The target is a phytanoyl-CoA dioxygenase from Gammaproteobacteria.

Target sequence: MPFEEDGFEILESFISCEEIESIKQELAAMECKGGGIRNADKKLSSVTNLVESEKYLSLASTYLSSKAELVRSIVFVKSIENNWLVTWHQDKTVAVSKEFDIPGWGPWSKKDSVLHVQPPVEVLEQMVTFRVHLDESTEENGCLKVIPYSHREGVMSQESIHSYTKSHSAISCVAPLGSALVMRPHVLHASSRAKSTQPRRVLHIEYSSYQLPGGATWA

Starting nanobody, numbered sequentially along the chain: QVQLVETGGGSVQAGDSLTLSCAASERNFSAYIVGWYRQVPGKEREPVAALFLSDGITNYADSVEGRFTISRDNAKNTMYLRMSSLKPEDTAVYYCAAENVISSEIIFEYWGQGTQVTVSS

The two are predicted to dock like this:
Amino acid sequence: MPFEEDGFEILESFISCEEIESIKQELAAMECKGGGIRNADKKLSSVTNLVESEKYLSLASTYLSSKAELVRSIVFVKSIENNWLVTWHQDKTVAVSKEFDIPGWGPWSKKDSVLHVQPPVEVLEQMVTFRVHLDESTEENGCLKVIPYSHREGVMSQESIHSYTKSHSAISCVAPLGSALVMRPHVLHASSRAKSTQPRRVLHIEYSSYQLPGGATWA
Amino acid sequence: QVQLVETGGGSVQAGDSLTLSCAASERNFSAYIVGWYRQVPGKEREPVAALFLSDGITNYADSVEGRFTISRDNAKNTMYLRMSSLKPEDTAVYYCAAENVISSEIIFEYWGQGTQVTVSS
């Protein structure tokens, strides 16, 4: 299985043209400052409908080999105003309904009124991210790069990331409109600056099968 | 609840240098990315510089590369933008911003209130 072995894969035709258009219309009616919209599933009805649909919950459950639940959704808009090089990193946080004091969880933060925490790596190992391309993803517009197999290293220190990236090859994740990059949160990934002036919109969706402690739910 | 506070703005002559500072109001505030933006009245806010705090990688807008330097003093939890060889077109309100990264994308959620920089010819 490419996803399990490589830590990522690309699915073409992940969402329909109608789904794309619905999201783009809602985005056009909103003012996106700072590069996107957090908690998109709570703010955009087109995103709510998509992420809660049986189609995508079932697909996530297949990747997780267990019942999936939505963790978080974010719409990103990369444009000339926020066109930054993003260095090699792992996605290490989740959004939860309440704070709890259990070893291995932390640090905690609050963003847009929602609690976030870095969980133990076992939680990340029970997550799948769909990075859905609302625009074509190309090298010219700063597509994501990933290092295959890097999720097998668990959560890495910055020193380990530096060493690993010098000794392992990256793959550019070029993908057509409506595709998704499917990945483990902790696969190493990065992007470069976009050379194009056209905006690039991405819907980032995280699902998990992990059972949260203490009666907490995903936010 | 987290506030970023910019200081160090002011009026200078073309060719001068100026250093802006950005401090977080909360103890234990941390971020992966600190950025500086600027805005001329009637125009959109534009990026100036960013610093990834974990590895020290920096990004600069083409218009300021070679003249501006973003840096951090870890002991003071304070970020800086050193601006040298200032030009009248650098006149703007400068904002600092901070955030973490998700999926190689950035949303700057924490913003300062801004500090004015004016460069006379």

All structures and binding changes here were predicted computationally, and none was confirmed by measurement.

## Round 1: A50G+Y110I

A50G+Y110I made no real difference to predicted binding. In CDR2, A50 had rested against the target's W84, which glycine hardly reached. In CDR3, isoleucine lost the hydrogen bond from Y110 to the target's K110 backbone. A new bond from binder N59 to target R193 may have compensated. The starting design remained the template for further changes.

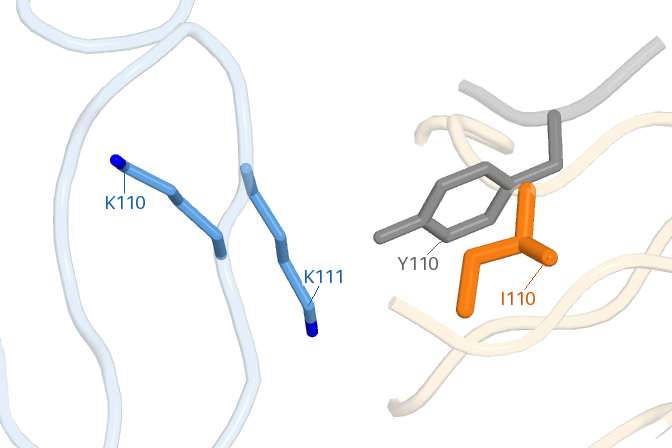
Y110I beside target K110 and K111, with the old side chain gray, the new one orange and target residues blue. Here and below, any dashes link polar atoms that lie close in one sampled model; a bond that most other predictions lack is treated as absent in the text.

## Round 2: E99D

With E99D, the modelled complex was about as stable as before. This CDR3 glutamate had formed salt bridges with the target's R38 and K111, and the shorter aspartate held only R38. That apparently sufficed here, but the change was not kept.

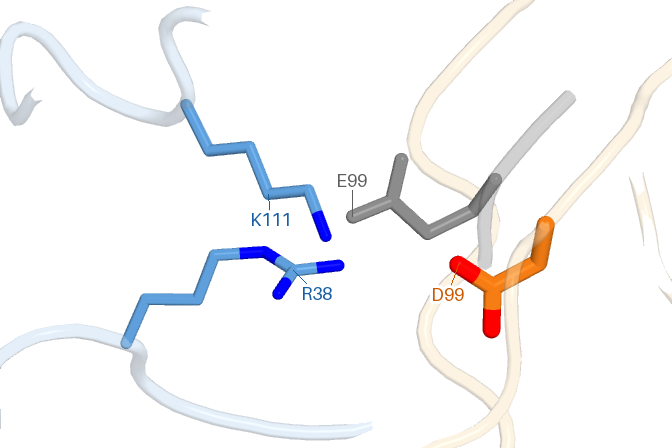
E99D with target R38 and K111.

## Round 3: I107L

I107L raised predicted affinity greatly. In CDR3, isoleucine had lain against the target's G35, G36 and F76, while leucine lay against G36, R38 and F76. Leucine branches farther from the backbone, which may fit this glycine-rich surface better.

Nearby, binder S104 picked up target L144 and binder I106 picked up target N82, although binder E99 lost its salt bridges. This variant became the template.

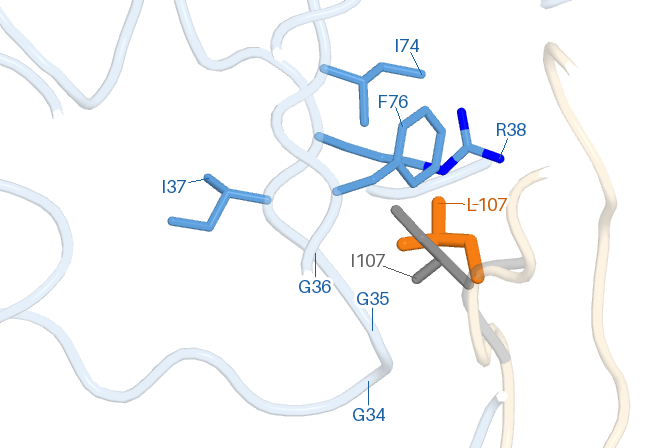
I107L among target G34 to R38, I74 and F76.

## Round 4: S103T

Predicted affinity after S103T stood below the template's. This CDR3 serine had hydrogen-bonded to the target's D91 and R131 through its backbone, and to H204 through its side chain. Threonine made a backbone bond to target H89 instead, and the binder shifted. The extra methyl group probably fitted poorly in this polar site, and serine stayed.

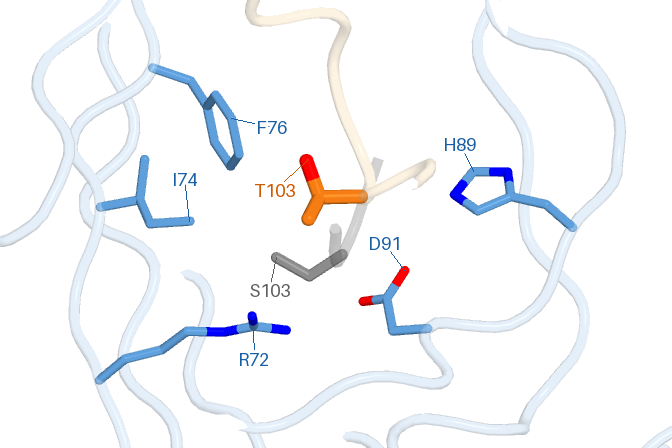
S103T near target F76, H89 and D91, with the old binder laid onto the new pose.

## Round 5: E109A

Where E109A was made, predicted affinity slipped. Alanine kept this CDR3 position's packing against target K111 but gave up the salt bridge to R38. Binder E99 regained its bridges to R38 and K111, apparently without making up for losses that included binder V101's contact with target V86. The template was unchanged.

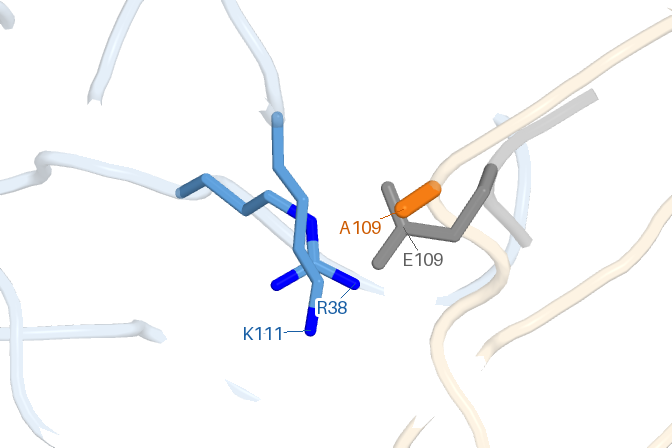
E109A with target R38 and K111.

## Round 6: I102L+E109P

Given I102L+E109P, the nanobody was expected to bind far worse. In CDR3, I102 had nestled against target F76 and H204, and E109 had paired with target R38. The variant could not be placed reliably on the target, so its contacts are unknown. Proline may have constrained the loop, or leucine may have fitted badly. Neither was kept.

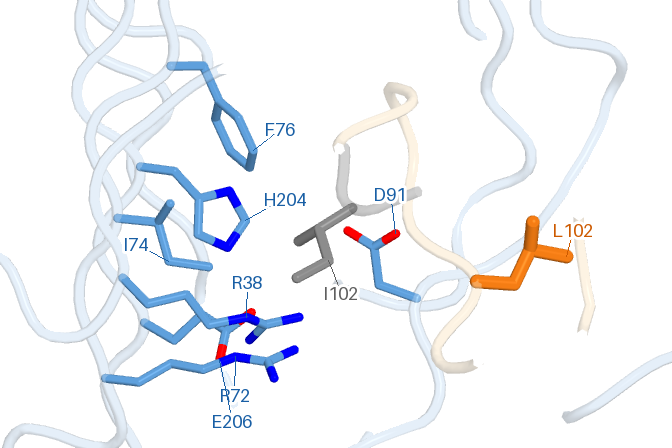
I102L near target F76, D91 and H204, with the variant laid onto the earlier design's pose.

## Round 7: E99D+E109A

E99D+E109A brought a predicted gain in binding. The template's E99 had only grazed target W84, whereas D99 formed salt bridges with R38 and K111. A109 gave up its position's bridge to R38 but still touched K111. Binder I102 also gained contact with target D91.

E99D had been neutral in the starting design, and E109A alone had hurt this same template. The benefit therefore seemed to depend on context: perhaps the shorter acid served the basic patch best once its acidic neighbor was gone. Both changes joined I107L in the new template.

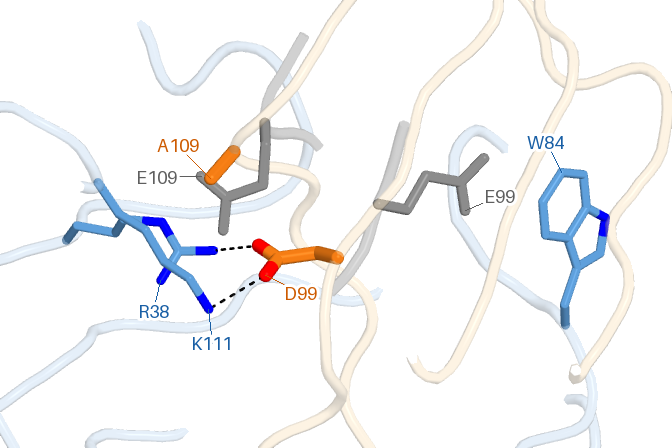
E99D+E109A with target R38, W84 and K111.

## Round 8: S54G+S103T

With S54G+S103T, the modelled complex was much less stable. In CDR2, glycine removed the hydrogen bond from S54 to target Q158. T103 again traded serine's bonds to target D91, R131 and H204 for a backbone bond to H89. That echoed round 4, though the glycine's share of the damage could not be separated. Both serines stayed.

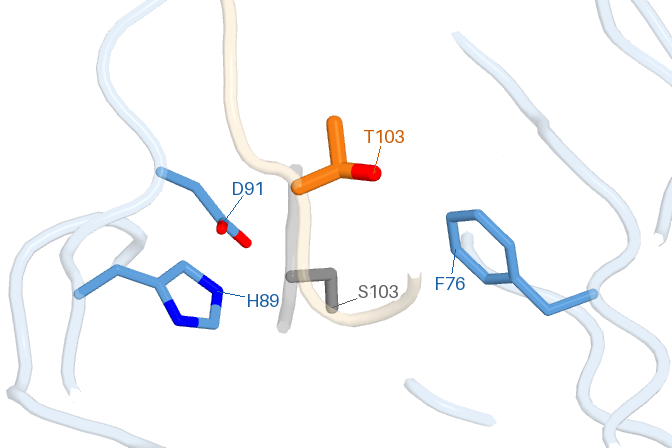
S103T near target F76, H89 and D91, with the old binder laid onto the new pose.

## Round 9: I57V

I57V neither raised nor lowered predicted affinity appreciably. Both side chains sat against the target's T87, suggesting that this CDR2 position did not need isoleucine's extra carbon. The template kept I57.

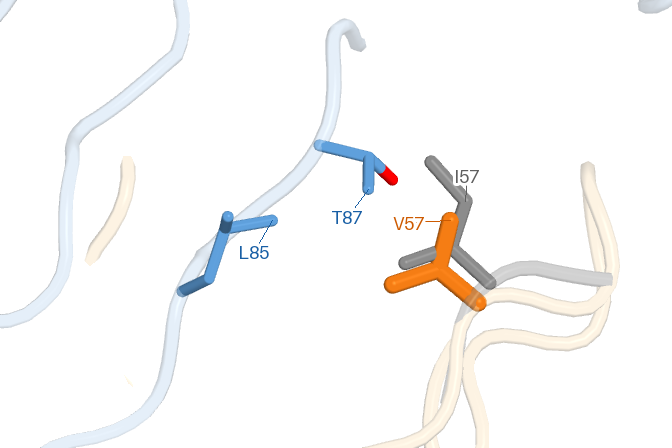
I57V beside target L85 and T87.

## Round 10: A50W+D99Y

Predicted affinity after A50W+D99Y stood far below the template's. W50 touched target W84, as alanine had, and Y99 also settled against W84, abandoning aspartate's salt bridges to R38 and K111. The binder shifted, and its P47 came away from target E81 and W84. Crowding and lost charge pairing were both plausible causes, and the pair was dropped.

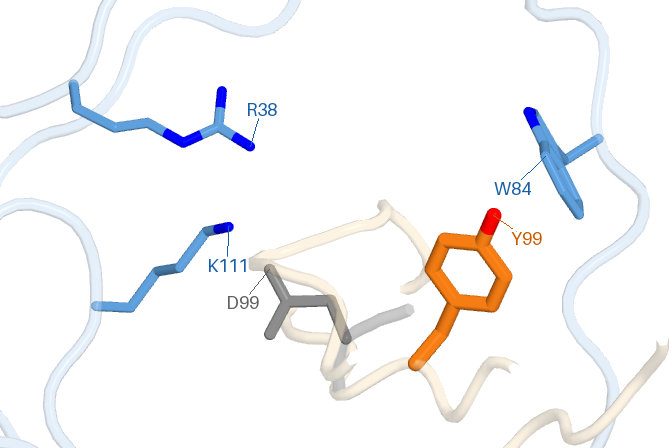
D99Y with target R38, W84 and K111.

## Round 11: V101D

Where V101D was made, computed affinity fell. This CDR3 valine had packed against the target's V86 and H89. Aspartate instead made a salt bridge to R72 and a hydrogen bond to T93, while binder Y32 lost its hold on target W88 and H89. The new polar contacts apparently could not replace the nonpolar fit, so valine stayed.

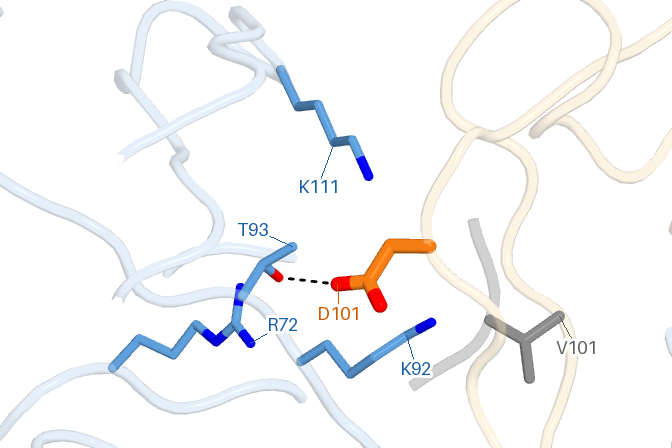
V101D near target R72, T93 and K111, with the old binder laid onto the new pose.

## Round 12: N59E+D99E

Given N59E+D99E, the nanobody was expected to bind worse. In CDR2, E59 kept asparagine's contact with target W84, added a hydrogen bond to the L85 backbone and paired with R193. E99 bridged target R38 and K111, just as D99 had. These contacts did not explain the decline, although E99 alongside A109 had also fared poorly in round 5. Neither change was kept.

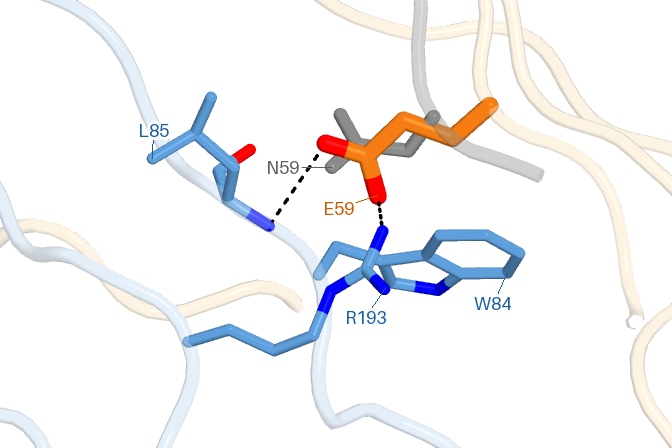
N59E with target W84, L85 and R193.

## Round 13: N100D

N100D left predicted binding essentially unchanged. The CDR3 asparagine had only brushed target T93 and K111, and aspartate formed a salt bridge with K111. That lysine already had a partner in binder D99, so another acid may have had little to add. The template kept N100.

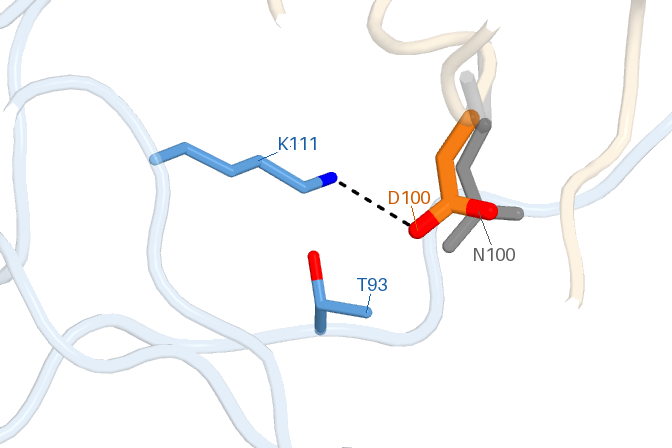
N100D with target T93 and K111.

## Round 14: S103N+F108N

With S103N+F108N, the modelled complex was far less stable. N103 kept serine's backbone bonds to target D91 and R131 and still bonded to H204. At CDR3 position 108, neither side chain made much contact with the target.

Elsewhere, binder I102 lost target D91 and binder S104 lost target L144. The larger residue at 103 may have nudged its neighbors, or F108 may have supported the loop's shape, but the contacts did not settle it. The pair was dropped.

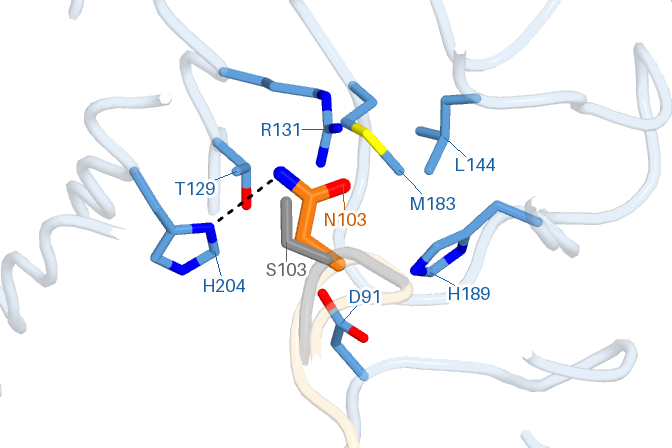
S103N near target D91, R131, L144 and H204.

## Round 15: A109D

A109D lowered predicted affinity sharply. Aspartate kept alanine's contact with target K111 and added a salt bridge to R38. However, binder L107 lost its backbone hydrogen bond to R38, and binder Y110 lost its bond to the target's K110 backbone. With D99 already serving this patch, another short acid may have disturbed the loop. Alanine stayed.

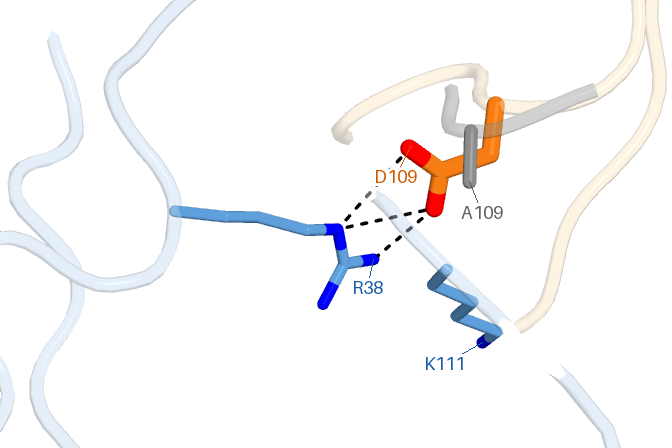
A109D with target R38 and K111.

## What this target wants

The best design came from round 7 and carried E99D+I107L+E109A, with predicted binding far stronger than at the start and a confidently modelled interface.

Final sequence: QVQLVETGGGSVQAGDSLTLSCAASERNFSAYIVGWYRQVPGKEREPVAALFLSDGITNYADSVEGRFTISRDNAKNTMYLRMSSLKPEDTAVYYCAADNVISSEILFAYWGQGTQVTVSS

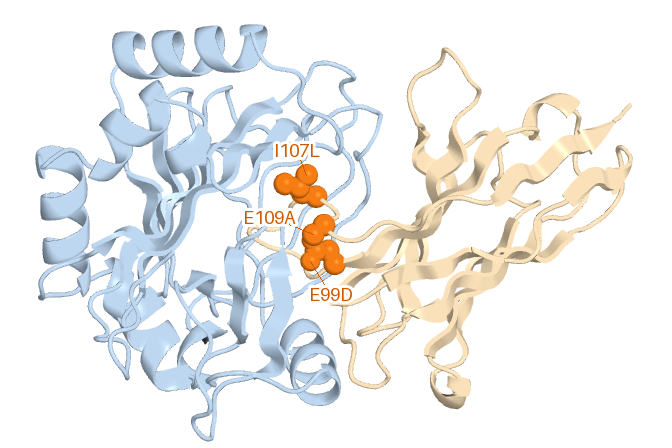
The final complex, with the target pale blue, the binder pale orange and side chains that differ from the start as orange spheres.

The predictions favor an interface carried mainly by CDR3. They prefer leucine at binder position 107, against the target's G34 to G36, R38 and F76, and valine over aspartate at 101, against V86 and H89. Serine suits position 103, bonding to target D91, R131 and H204. The target's basic R38 and K111 are best met by aspartate at 99 together with alanine at 109.

The best model also packs binder I102 against target F76 and H204, and pairs binder E105 with target R131 and R200. Around target W84 to T87 it keeps a small A50 and an aromatic F52, while position 57 accepts isoleucine or valine. None of positions 50, 52, 102 and 105 was tested alone.

The predictions argue against threonine at 103, aspartate at 109 alongside D99, and bulky aromatics at 50 and 99 together. They give no support to adding salt bridges for their own sake: the new ones at 59, 100, 101 and 109 all came without a gain in predicted affinity.